Designing a minibinder for a cytochrome c oxidase assembly factor 6-like protein

The starting design is a 93-residue helical minibinder that lays helices 1, 2 and 5 against a mostly helical target, a cytochrome c oxidase assembly factor 6-like protein from Brachionus.

Target sequence: MSVDITSKEGREKCWQTRDVYWKCLDMNAEDQKKCQNERQLFERDCSKTWIKHFDRRREYLKFKNVIDSGDKDVIDDFLKNKYHK

Starting binder: SDDDRAKLLKAMAEHPDAFEADYKVSDVFEKALMKGDPDAKEKVIKELKKVQKSKNSELAKIASEAIKKLEAGELDLMGAMDFFIMKFYSLFD

This is the structural model for those sequences.
Amino acid sequence: MSVDITSKEGREKCWQTRDVYWKCLDMNAEDQKKCQNERQLFERDCSKTWIKHFDRRREYLKFKNVIDSGDKDVIDDFLKNKYHK
Amino acid sequence: SDDDRAKLLKAMAEHPDAFEADYKVSDVFEKALMKGDPDAKEKVIKELKKVQKSKNSELAKIASEAIKKLEAGELDLMGAMDFFIMKFYSLFD
């Protein structure tokens, strides 16, 4: 089942499987092991470039949510623990 | 993957304006590709021109090249998005 991401239908399929995978992560505390089936479909339907893009975008959205919370202790802990390691 | 995530978070903390610009440009690209509006190319170029004014000189260069390729017809919107994504990501590898 080949997906042509240059077509509208192909892009919509990629976005659809991305959303399913992201929802699984939301429901499972970001545990990728519990979402392996959803990840496989996402990787089947999206190009490697778009997979990297969406993975980075999800990390940015999590980062932005923490920063936007305005809680300096949470922000400092998040930045210290996540990028120090 | 944890090492990759840590590098990404450090880059985002050190370059918040660059990652915000990437997010906004990528959002405009995705909407343009989804809708297929006749003015979609111009909307993408408008957003890229904001990035040309970035204090991050490497990011400004990437935006300028994407504009050049779009205006010359060397890349369509999908190709320009791929170009921008790959170039931006390489800045923080």

Helix 1 lies along target E59, F63 and F78, helix 2 reaches from target Y60 past R57 to W15, and helix 5 covers target W50, H53 and R56. All structures and binding effects here are computed predictions, not experimental measurements. Each trial alters the binder and is compared with the parent sequence, the best design so far.

In trial 1, A6K replaces a helix 1 alanine resting on target Y83. Is this favourable for binding?

Prediction: It looks neutral. The lysine only grazes the target's tail, K82 to K85, and is not kept.

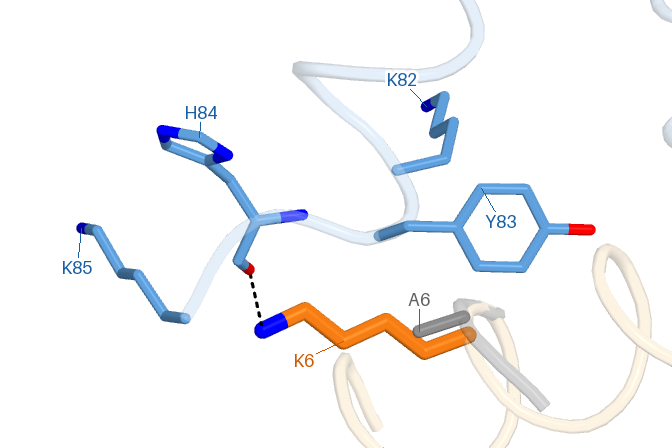
A6K near target K82 to K85, with the old side chain gray, the new one orange and target residues blue. Each close-up shows one of several predicted models, with close polar atoms joined by dashes; the text goes by what most predictions agree on, which may be fewer bonds.

Trial 2 tries Y23F in helix 2, where tyrosine lies against target R57, Y60 and L61. With this as the only difference, does binding stay the same?

Prediction: Yes, about the same, so the parent stands. Phenylalanine keeps those contacts, suggesting the hydroxyl adds little.

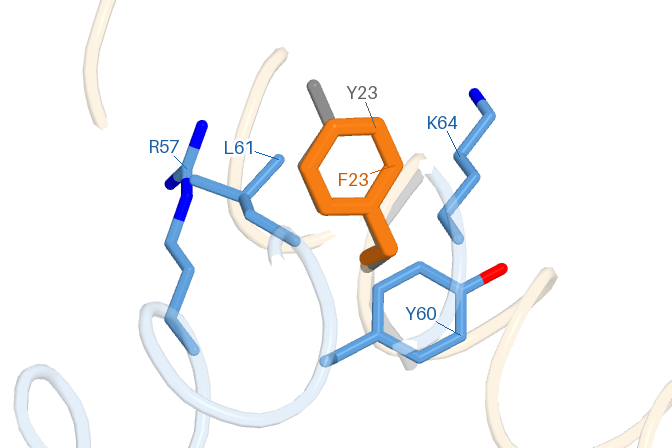
Y23F with target R57, Y60, L61 and K64.

Trial 3 makes Y89N in helix 5, where tyrosine leans on target R56. What is the impact on binding strength?

Prediction: It increases, and Y89N enters the parent sequence. Asparagine touches target K52 and hydrogen-bonds to R56 and the T49 backbone. A small amide probably suits this polar patch better than a bulky ring.

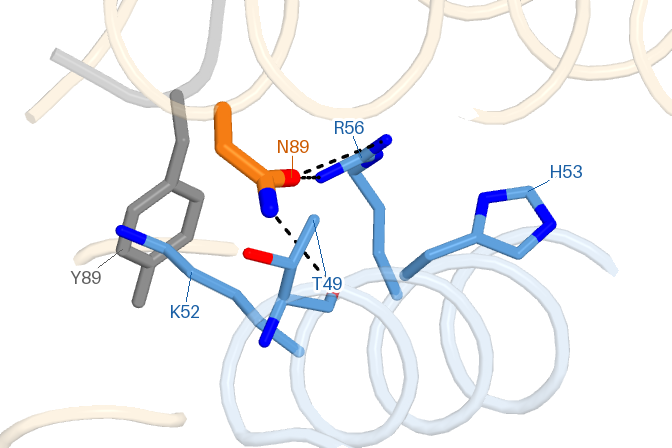
Y89N with target T49, K52, H53 and R56.

Trial 4 combines F19A, D27E, E30K and I85M. Binder F19 touches target R56 and Y60, D27 grazes R57, E30 touches W15 and forms salt bridges with R18 and R57, and I85 covers T49, W50 and H53. Would the binder hold on more firmly?

Prediction: No, far less firmly, and the set is dropped. No reliable bound arrangement emerges. Putting lysine between target arginines is a plausible cause, as is losing the F19 ring, but neither is tested alone.

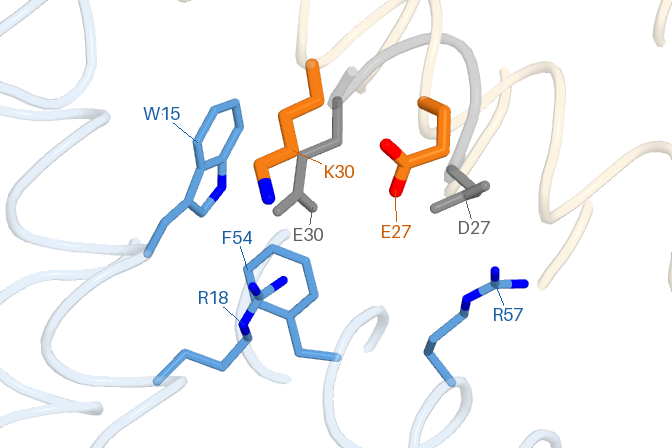
E30K and D27E with target W15, R18, F54 and R57.

Trial 5 tests E20A, at a helix 2 glutamate that just brushes target Y60. How does it look for binding?

Prediction: Unremarkable, and the parent stays. Alanine is equally distant, so the charge seems dispensable.

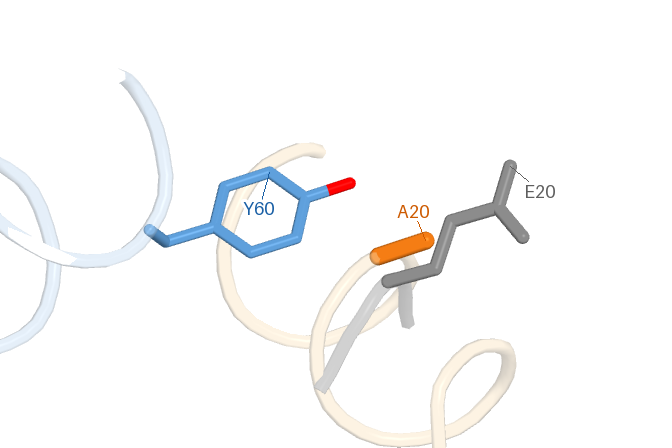
E20A near target Y60.

Trial 6 replaces the same glutamate with a hydrophobic residue, E20L. Is that favourable or unfavourable?

Prediction: Neither, and E20 remains. Leucine also scarcely reaches target Y60, suggesting this position is too peripheral to matter.

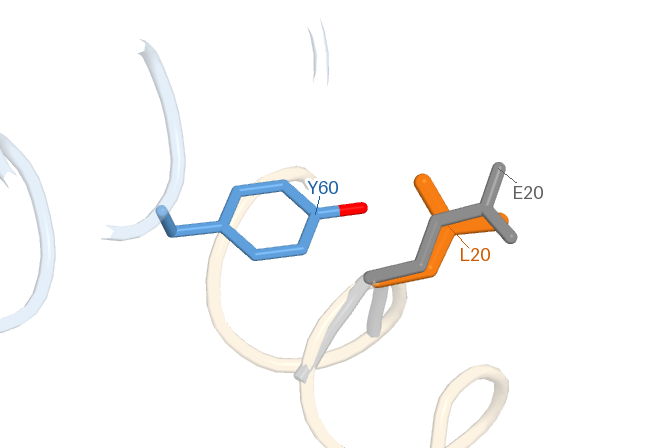
E20L near target Y60.

Trial 7 introduces A13M in helix 1, where alanine hardly meets target F63 and L79. Does binding stay the same?

Prediction: Yes, and the replacement is set aside. Methionine settles against both hydrophobic residues, but more contact brings no evident gain.

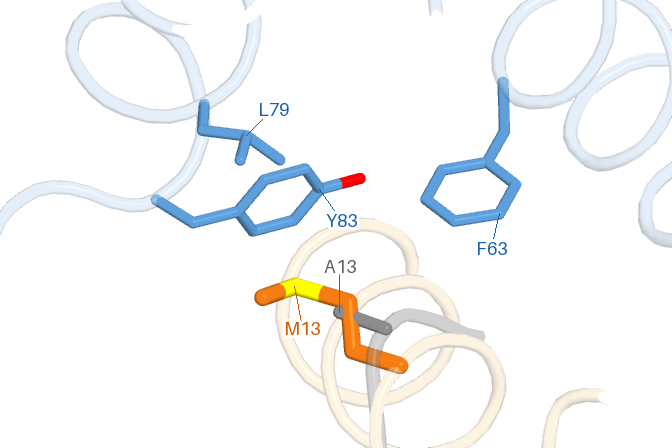
A13M with target F63, L79 and Y83.

Trial 8 enlarges the ring beside target R57, Y60 and L61 with Y23W. What happens to binding strength?

Prediction: It is essentially unaffected, so Y23 stays. Tryptophan keeps these neighbours and adds target K64. All three aromatics seem to serve similarly.

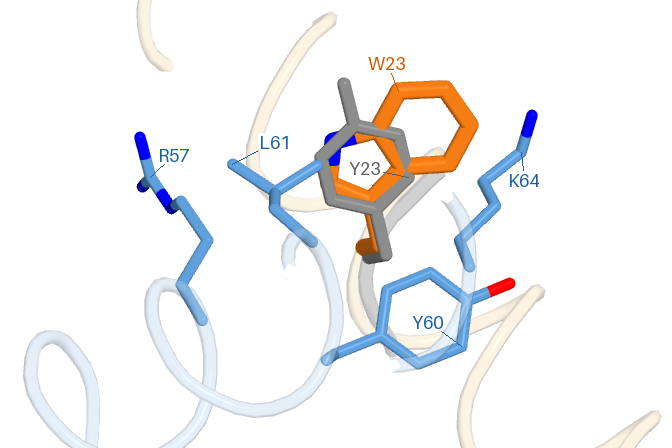
Y23W with target R57, Y60, L61 and K64.

Trial 9 combines M12I, L33R, M81F and F88L. Binder M12 sits against target E59, Y60 and F63, L33 against W15, M81 against W50, and F88 against R56. Would the grip be firmer?

Prediction: No, much weaker, and the parent stands. The binder shifts, and its I12 and L88 have no lasting contact. Its F81 spans target W15 and W50, while R33 pairs with target D19 but approaches positively charged R18. Lost packing and repulsion may both contribute.

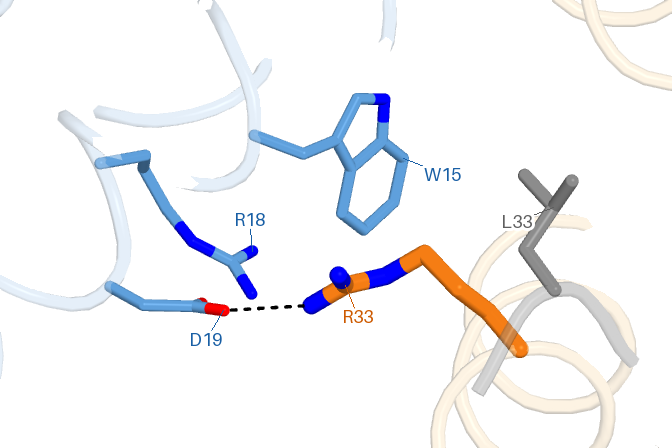
L33R with target W15, R18 and D19, the old binder laid onto the new pose.

Trial 10 makes M78A in helix 5, where methionine touches target I5, T6, R11 and W50. How does this look for binding?

Prediction: Promising; binding improves and M78A joins the parent. Alanine retains only target T6. The contacts do not explain the gain, though methionine may have crowded this corner.

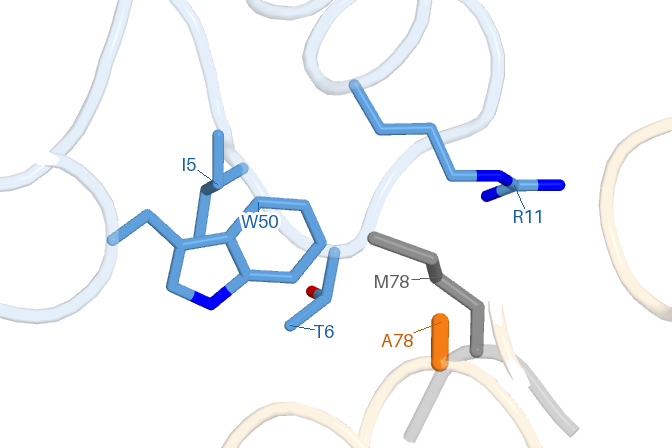
M78A with target I5, T6, R11 and W50.

Trial 11 repeats A13M on the new parent, whose alanine still only skims target F63 and L79. Is it favourable here?

Prediction: It looks neutral and is not kept. Methionine again meets both residues without clear benefit.

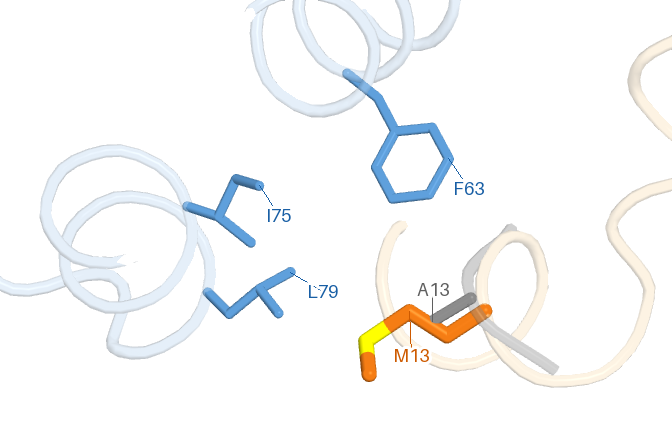
A13M with target F63, I75 and L79.

Trial 12 combines A6K, A13M, D22H and S26T. Binder A6 has no stable contact, A13 skims target F63 and L79, D22 forms a salt bridge with R56, and S26 hydrogen-bonds to R57. Does binding stay the same?

Prediction: No, it increases, and all four are carried forward. Binder K6 grazes target K82, M13 meets F63 and L79, H22 brushes H53, and T26 rests on H53. Binder Y23 gains target H53 and a hydrogen bond to the R57 backbone, while the salt bridges from D22 to R56 and E30 to R57 disappear. Since A6K and A13M were neutral alone, a better seating of helix 2 is plausible, but no single replacement can be credited.

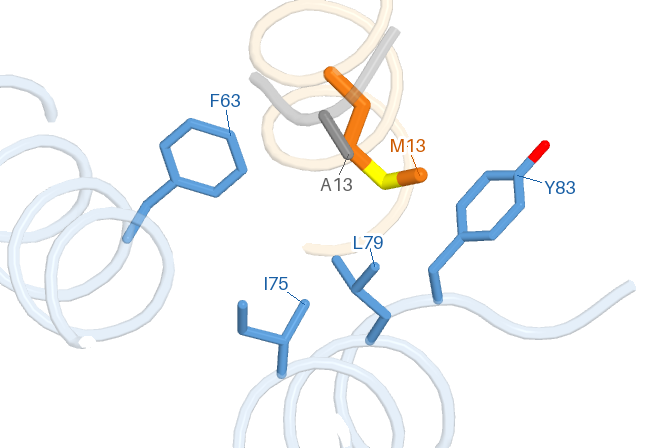
A13M with target F63, I75, L79 and Y83.

Trial 13 tests A32M, at a helix 2 alanine without a steady partner on the target. What is the impact on binding?

Prediction: Essentially none, and the parent stays. Methionine finds no partner either.

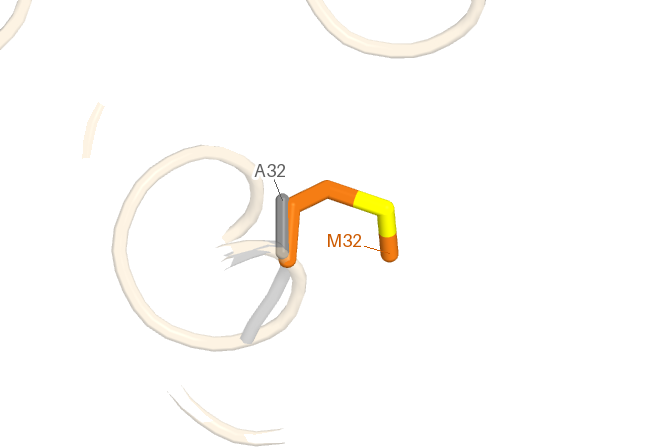
A32M, with no target residue close enough to draw.

Trial 14 tries M86K in helix 5, where methionine lightly touches target T49. Would the binder hold on more firmly?

Prediction: No, about as firmly as before, so M86 remains. Lysine lies against that threonine, apparently to little effect.

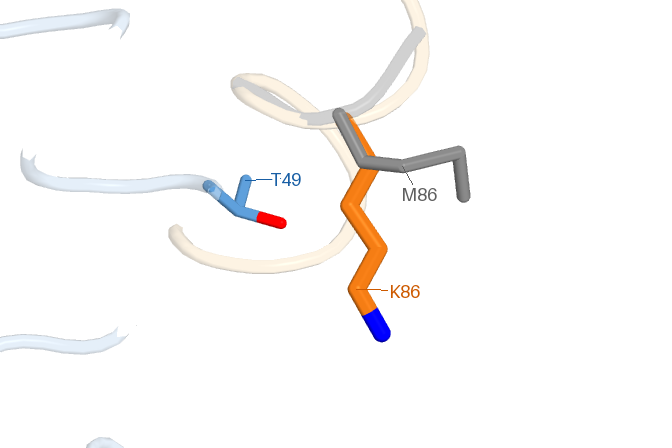
M86K beside target T49.

Trial 15 makes M34K in helix 2, where methionine rests on target W15. How does it look for binding?

Prediction: Unremarkable, and it is not kept. Lysine's long chain preserves the contact, and its charge seems tolerated near target R18.

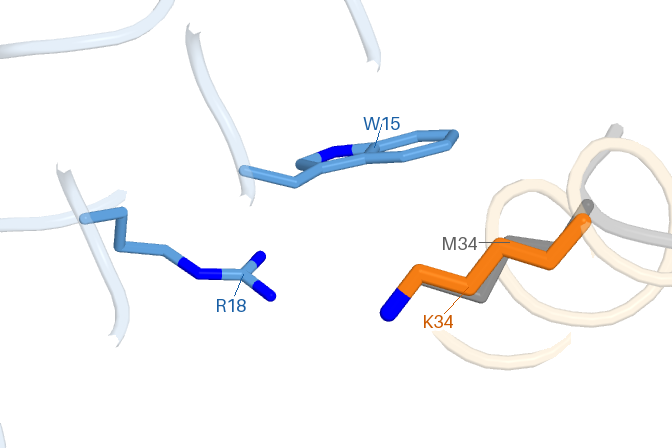
M34K with target W15 and R18.

Trial 16 combines F19L, N89W, F92M and D93Y. Binder F19 touches target Y60, N89 touches K52 and hydrogen-bonds with T49 and R56, the F92 backbone bonds to R56, and D93 forms salt bridges with K52 and R56. Is the set favourable?

Prediction: It is strongly unfavourable and is dropped. Binder L19 still meets target Y60, but M92 loses contact, W89 merely leans on R56, and Y93 hydrogen-bonds to R56 in place of the salt bridges. Dismantling this polar network is the likely cause, though individual effects cannot be separated.

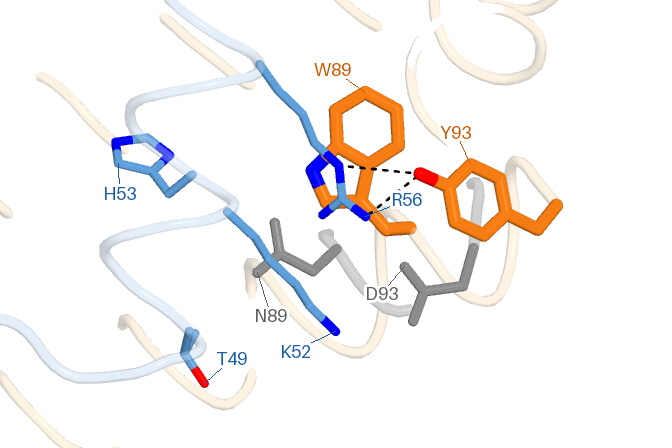
N89W and D93Y with target T49, K52, H53 and R56.

The best design comes from trial 12 and carries A6K, A13M, D22H, S26T, M78A and Y89N. It is predicted to bind far better than the start, with a confidently modelled interface.

Final binder: SDDDRKKLLKAMMEHPDAFEAHYKVTDVFEKALMKGDPDAKEKVIKELKKVQKSKNSELAKIASEAIKKLEAGELDLAGAMDFFIMKFNSLFD

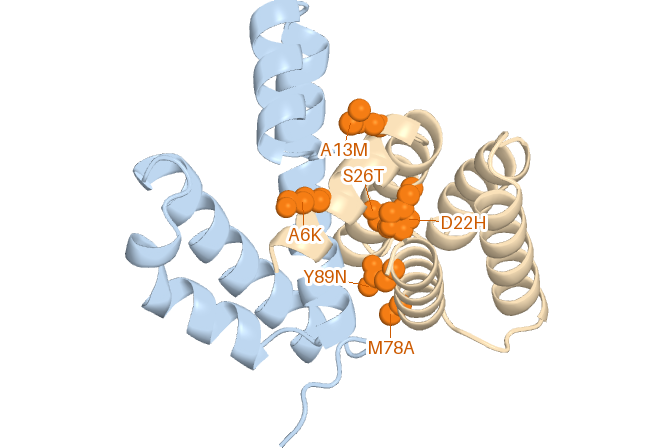
The final complex, target pale blue and binder pale orange, with side chains that differ from the start as orange spheres.

The predictions favour a hydrophobic core of contacts edged with polar partners for the target's positive charges. Binder L8, L9, M12 and M13 cover the target surface from R56 and E59 to F63, F78 and L79. Aromatics at binder 19 and 23 meet target Y60, T26 meets H53, and M81 and I85 cover W50. Acidic D27, E30 and D93 pair with target R57, R18 and K52/R56 respectively, and D82 hydrogen-bonds to W50.

The clearest single preferences are for a small side chain at binder 78 and asparagine at 89, while positions 20, 32, 34 and 86 tolerate the replacements tried. The predictions argue against a large ring at 89 and, less certainly because these changes came in groups, against positive charge at 30 or 33, losing the acid at 93, or trimming the side chains at 12, 19 and 88.